Interviewer: What is the target, and where does the binder sit?

Designer: It is an acyl-CoA thioesterase from an unclassified Psychrobacter, possibly just one domain. The site is mostly strands, with neighbouring loops and helices. All structures and binding outcomes here are computed, with nothing measured experimentally.

Interviewer: The target sequence is: MPDYVEGEYEAMLVASSCQYFKPVTHPDTLWIGVRVKKIGNASLIHEYTYYSTVLNTIVAKGESVLVYLDKASGQKKNIDDSKKAAITAFESVN

The starting minibinder, 86 residues long, is: MLARLDIISGSEARLEIPLKSGDTLVYRIEFDGKILIIYAEDGEEVMRVEDDNINFDVLLEAVQNFVVELMRSLGMESPSDFLPNN

In silico complex, binder last:
Amino acid sequence: MPDYVEGEYEAMLVASSCQYFKPVTHPDTLWIGVRVKKIGNASLIHEYTYYSTVLNTIVAKGESVLVYLDKASGQKKNIDDSKKAAITAFESVN
Amino acid sequence: MLARLDIISGSEARLEIPLKSGDTLVYRIEFDGKILIIYAEDGEEVMRVEDDNINFDVLLEAVQNFVVELMRSLGMESPSDFLPNN
């Protein structure tokens, strides 16, 4: 059997959203912060924060919900505890 | 992770994504009212969106989706895994 653990996971984007707070014009530079907002058993929620340098404020926030699936079975695949710990350690408040 | 999106005009933007290695991935985004294309630095088209009304909402959504797809295609599952380390 091939060992596809890292390559046989499929992260499925099941939801995506972006909420605007203020209009943005050009030219501008937006700084985009991306972090893991929540870790579920088989899912991750990423949070996007958009900061406008012209307006000097956050102008939008987005979210992506990812669900991990086993490619062969199509069933949800729980995130290993060691992987959850690694994600949590990176996202820790420093 | 902290990425930079330069909105240059009503038709052009540039996306910069820093790597842990110290390198920066650079993408050029061209759009009009109906089509948005993201190009790699070498000129290769890497994403295309067709919509009746391309505006800033669609631009940000496209950038957001592209970042997710980039992380997925490189085997990264979180911002901490953003792009392979050497």

How do they meet?

Designer: The binder's first strand pairs with the target backbone at Asp28, Leu30, Ile32 and Val34. Its first helix lies across the target's Tyr20, Tyr48 and Tyr50, and its tail reaches the target's Tyr68 and Phe90. Substitutions are always in the binder, and the residues they contact are the target's. Each design is compared with the incumbent, the best so far.

Interviewer: What do Ala3Thr and Arg4Met do?

Designer: They are expected to reduce affinity greatly. The pose shifts, position 3 loses its backbone hydrogen bond to Ile32, and position 4 leaves Thr29 and Trp31. Disrupted strand pairing is a likely cause, though neither substitution is isolated.

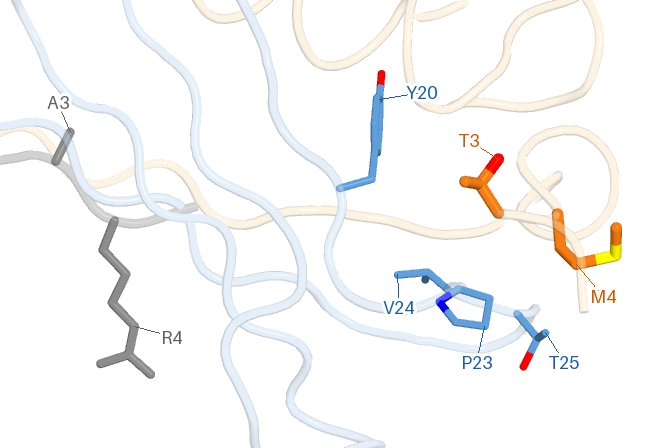
Ala3Thr and Arg4Met near target Tyr20 and Val24, with the old binder overlaid on the new pose, old side chains gray, new ones orange and target residues blue. The close-ups each come from a single predicted structure, whose polar contacts are dashed; the text goes by what most predictions agree on, which may be fewer bonds.

Interviewer: And Ala3Ile with Glu77Ile?

Designer: Predicted binding is improved, making this the incumbent. Ile3 keeps the backbone bond and adds side-chain contact with Ile32. Ile77 trades a salt bridge to Lys83 for packing against Leu44, Tyr68 and Lys83, while the binder's Asp81 takes over the bridge. Either added nonpolar contact could contribute.

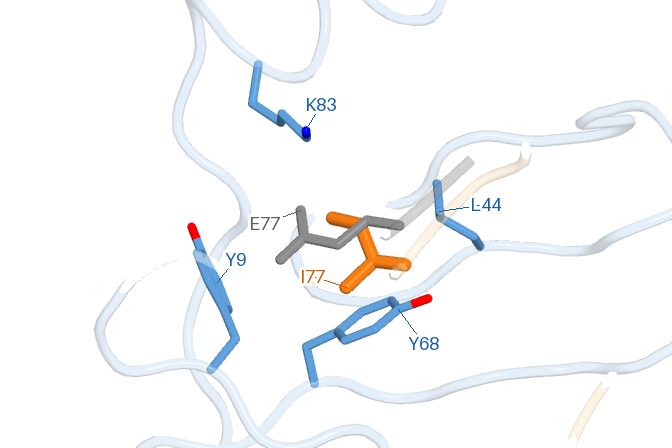
Glu77Ile beside target Leu44, Tyr68 and Lys83.

Interviewer: What about Phe56Tyr, Asp57Glu, Ser78His and Pro84Leu?

Designer: Predicted affinity is higher, and all four carry forward. Tyr56 hydrogen-bonds to His26, while the larger His78 reaches Val36 and Phe90 and bonds to Glu91. Glu57 holds Tyr20 as before, and Leu84 has no lasting contact. The new interactions may help, but the credit cannot be divided.

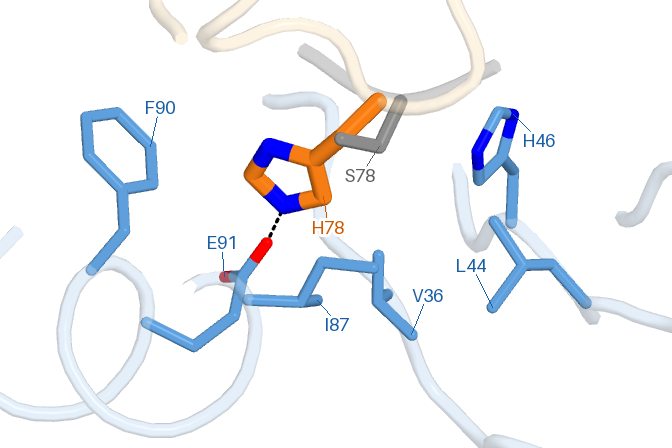
Ser78His among target Val36, Ile87, Phe90 and Glu91.

Interviewer: How do Ile3Ala, Asn65Leu, Ile77Leu and His78Ser fare?

Designer: Predicted binding is essentially unchanged, so the incumbent stays. Positions 3, 77 and 78 shed side-chain packing, and Leu65 cannot keep the hydrogen bond to Ser16. The binder's Glu61 gains one to Tyr20, but the contacts don't fully explain the tie.

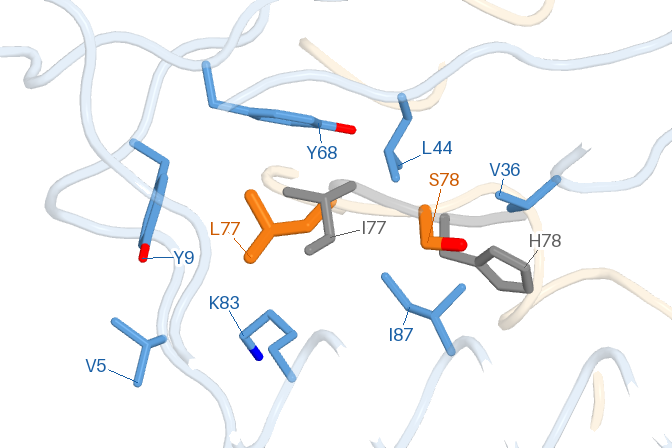
Ile77Leu and His78Ser near target Tyr68, Lys83 and Ile87.

Interviewer: Ile7Leu and Met71Ile?

Designer: Predicted affinity stays about level, and neither is adopted. Leu7 extends its contacts to Val24 and Asp28, while the shorter, branched Ile71 only grazes His46. A gain and a loss may cancel.

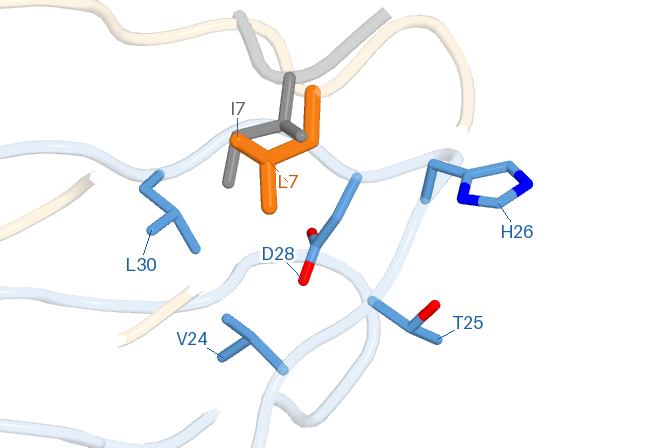
Ile7Leu beside target Val24, His26 and Leu30.

Interviewer: What of Ile7Leu with Pro18Phe, Asn65Leu and Val68Ala?

Designer: This design is predicted to boost binding and becomes the incumbent. Leu7 again reaches Val24, and Phe18 brings an aromatic ring against Trp31. Leu65 rests against Ser16 instead of hydrogen-bonding to it, and Ala68 still meets Leu13. The binder's Met71 adds Val34 and Tyr48, and its Arg72 adds Leu66, perhaps because the smaller alanine lets the helix settle.

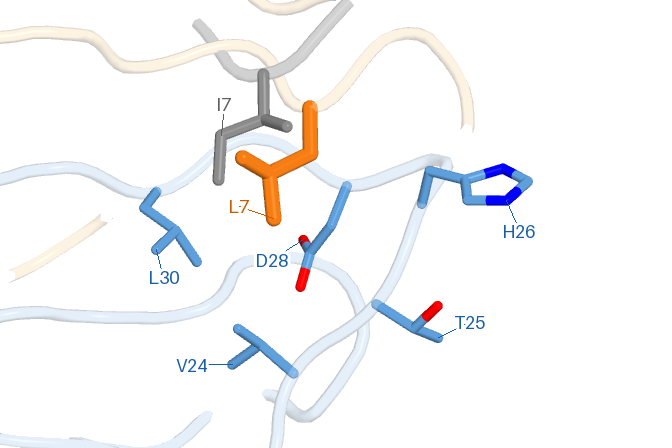
Ile7Leu with target Val24, Asp28 and Leu30.

Interviewer: What happens with Met1Val, Ile8Leu, Glu61Arg and Gln64Tyr?

Designer: Predicted binding is reduced, so they are dropped. The pose shifts, Val1 loses the pairing with Val34, and Arg61 loses the hydrogen bond to Tyr20. Tyr64 gives up glutamine's bonds to Ser16 and Glu63, suggesting that a ring fits this polar spot less well than an amide. Position 8 stays peripheral.

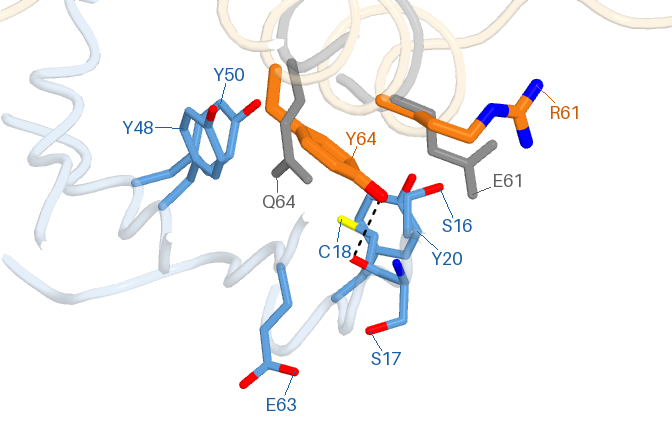
Gln64Tyr and Glu61Arg near target Ser16, Tyr20 and Tyr50.

Interviewer: And Leu2Tyr, Leu60Ala, Glu61Gln and Ile77Lys?

Designer: There is no clear change in predicted affinity, and the incumbent stands. Tyr2 keeps Trp31 and Gln61 still bonds to Tyr20. However, the pose moves, Ala60 loses Leu30 and Tyr50, and Lys77 disengages. The binder's Met76 finds Glu10 and Ala11, which may compensate.

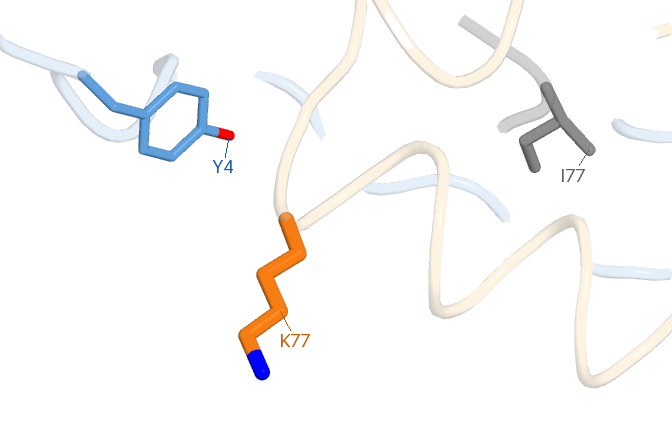
Ile77Lys with target Tyr4, the old binder overlaid on the new pose.

Interviewer: Leu5Glu and Ser9Phe?

Designer: Predicted affinity is far lower, and the binder cannot be placed reliably. Leu5 lies against Leu30 and Ile32 in the incumbent, whereas Ser9 only brushes His26. Burying a charge in that nonpolar patch is the likelier problem, though this is an inference.

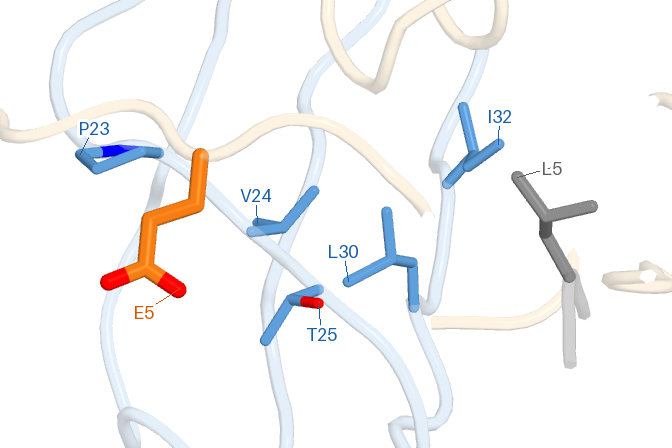
Leu5Glu near target Leu30 and Ile32, with the variant overlaid on the incumbent's pose.

Interviewer: How about Leu2Met and Phe82Asp?

Designer: Predicted binding holds steady, so neither is kept. Met2 covers Trp31 as leucine does. Position 82 only skims Phe90 either way, which may be why a charge is tolerated there.

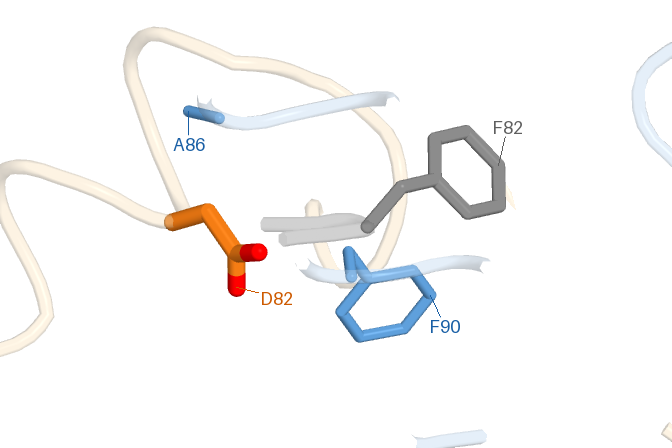
Phe82Asp near target Ala86 and Phe90.

Interviewer: Leu2Met with Asp6Asn, Gly10Asp and Asp81Ser?

Designer: The incumbent remains, with predicted affinity about the same. Met2 keeps Trp31, and position 81 gives up only marginal contact. Hydrogen bonds from position 6 to Thr29 and position 10 to His26 disappear, as does the binder's Met1 pairing with Val34. These links at the strand's ends and surface may be dispensable.

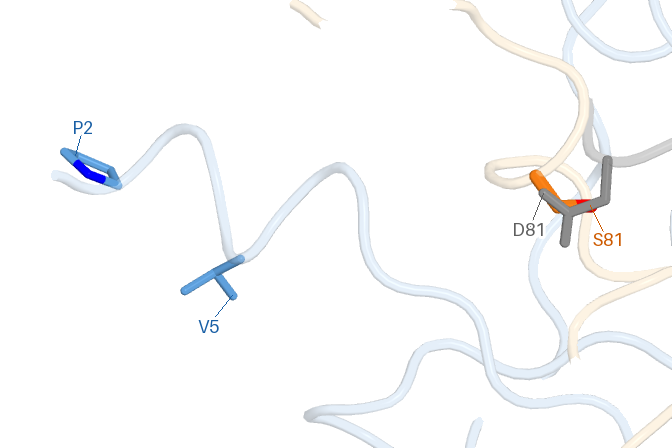
Asp81Ser near target Pro2 and Val5.

Interviewer: What do Arg4Leu and Ile77Tyr bring?

Designer: Predicted binding is effectively unchanged, and neither carries forward. Leu4 still meets Thr29 and Trp31, so arginine's charge seems unnecessary. Tyr77 exchanges Leu44 and Leu66 for Val36, Phe90 and a hydrogen bond to Glu91, apparently an even trade.

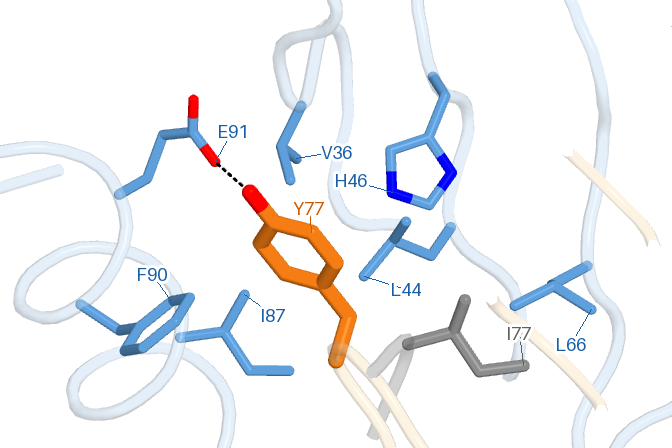
Ile77Tyr among target Val36, His46, Phe90 and Glu91.

Interviewer: Glu57Arg and Leu60Val?

Designer: They leave predicted affinity much as it is, and the incumbent stays. Position 57 bonds to Tyr20 through its backbone, which could explain why reversing the charge is tolerated. The shorter Val60 loses Leu30 but retains Tyr20 and Tyr50.

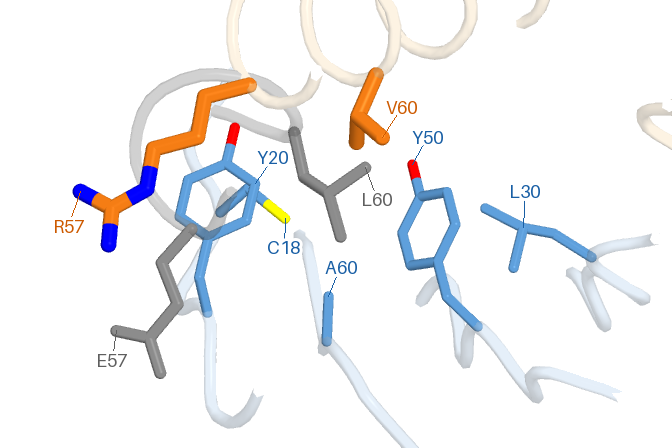
Leu60Val and Glu57Arg near target Tyr20, Leu30 and Tyr50.

Interviewer: What about Ile3Ala, Leu7Ile, Tyr56Phe and Ile77Leu?

Designer: The set is predicted to diminish binding and is discarded. Ala3 still touches Ile32, but Ile7 loses Val24, Phe56 loses Thr25, and Leu77 loses Leu44. The binder's Leu5 also leaves Ile32. Small packing losses may add up.

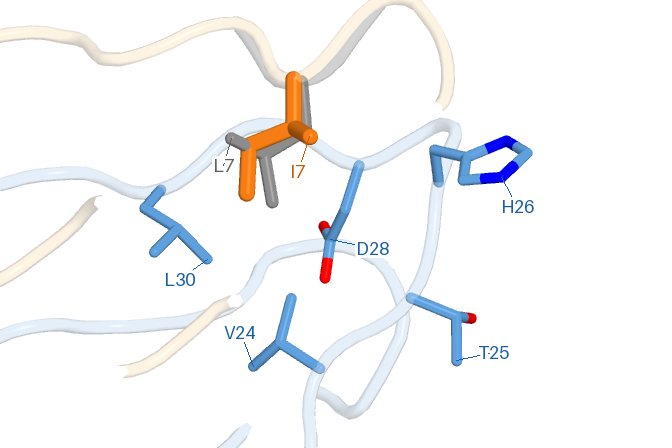
Leu7Ile beside target Val24, His26 and Leu30.

Interviewer: And Gly10Pro, Tyr56Glu, Met71Leu and His78Asp?

Designer: Predicted binding is comparable, so the incumbent holds. In a shifted pose, Pro10 leans on His26 without the hydrogen bond, Glu56 keeps only Val24, Leu71 keeps only His46, and Asp78 detaches. These thinner contacts don't account for the result.

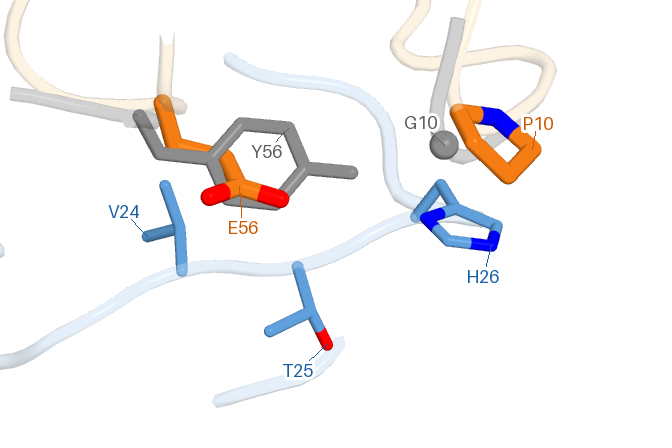
Tyr56Glu and Gly10Pro beside target Val24, Thr25 and His26.

Interviewer: Ile3Trp, Glu57Val, Glu61Met and Phe82Ile?

Designer: These are expected to reduce affinity, and none is kept. Trp3 retains its backbone bond, but both it and the binder's Leu5 lose side-chain contact with Ile32, perhaps because of the ring's bulk. Met61 forfeits the hydrogen bond to Tyr20. Val57 keeps its contacts, and position 82 has little to lose.

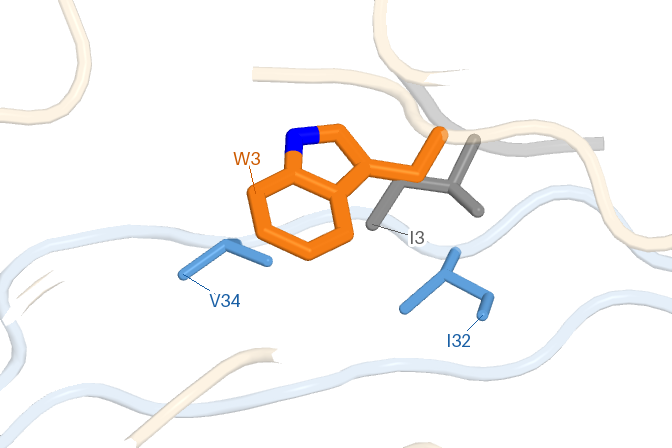
Ile3Trp beside target Ile32 and Val34.

Interviewer: How do Leu7Met and Ala68Val compare?

Designer: Predicted affinity is similar, leaving the incumbent in place. Met7, also flexible and nonpolar, covers Val24, His26 and Leu30. Val68 only grazes Leu13, and the binder's Met71 and Arg72 lose some packing, at no evident cost.

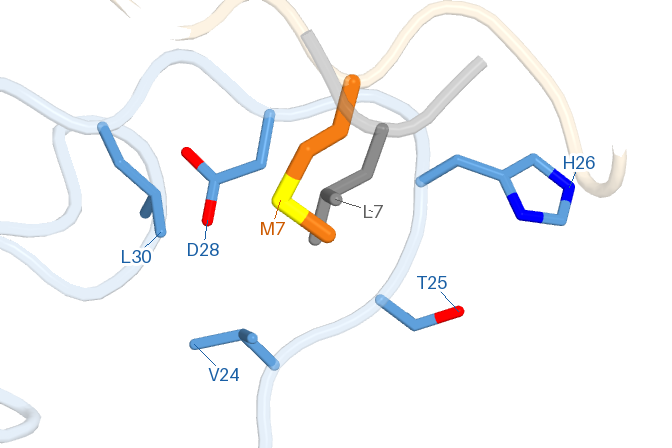
Leu7Met among target Val24, Thr25, His26 and Leu30.

Interviewer: And Leu7Arg with Arg72Lys?

Designer: Predicted binding is reduced. Arg7 bonds to the Val24 backbone but abandons Leu30, and the pose shifts. Lys72 loses the hydrogen bond to the Ala11 backbone. Position 7 probably prefers a nonpolar side chain, although either substitution could be responsible.

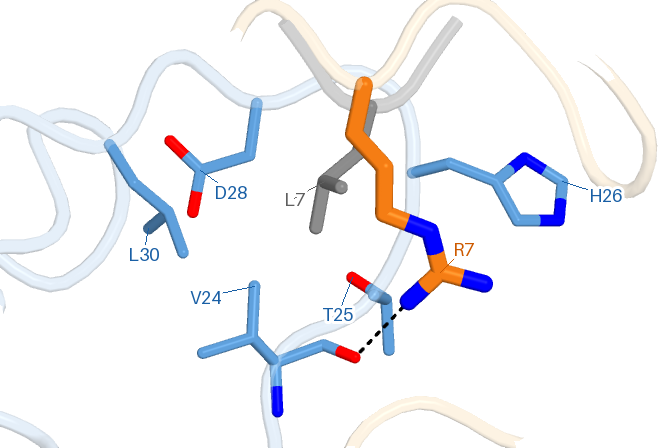
Leu7Arg near target Val24, His26 and Leu30.

Interviewer: Which design is best overall?

Designer: It is the one combining Ala3Ile, Ile7Leu, Pro18Phe, Phe56Tyr, Asp57Glu, Asn65Leu, Val68Ala, Glu77Ile, Ser78His and Pro84Leu. Its predicted affinity is far higher than the starting design's, and its interface is modelled with confidence.

Its sequence is: MLIRLDLISGSEARLEIFLKSGDTLVYRIEFDGKILIIYAEDGEEVMRVEDDNINYEVLLEAVQLFVAELMRSLGMIHPSDFLLNN

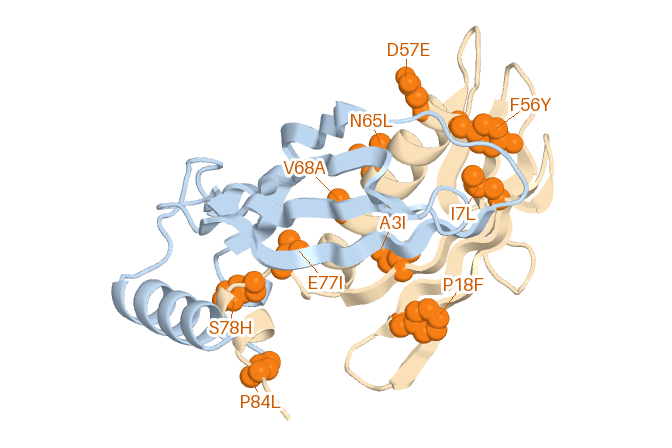
The final complex, with the target pale blue, the binder pale orange and side chains that differ from the start as orange spheres.

Interviewer: So what does this target want from a binder?

Designer: The predictions favor a paired first strand with medium-sized nonpolar side chains at binder positions 3, 5 and 7, covering the target's Ile32, Leu30 and Val24. The best design also sets Phe18 against the target's Trp31. Along the helix, they favor the binder's Gln64 amide near the target's Ser16 and Tyr50, and a side chain at 61 that can hydrogen-bond to the target's Tyr20. Nonpolar residues at binder positions 60, 71 and 77 extend the interface, though these tolerate changes, as do 2, 57 and 82.

The predictions argue against charge at binder positions 5 and 7, bulky rings at 3 and 64, and anything that unpairs the middle of the strand. Because every design changes several residues, these preferences remain inferences.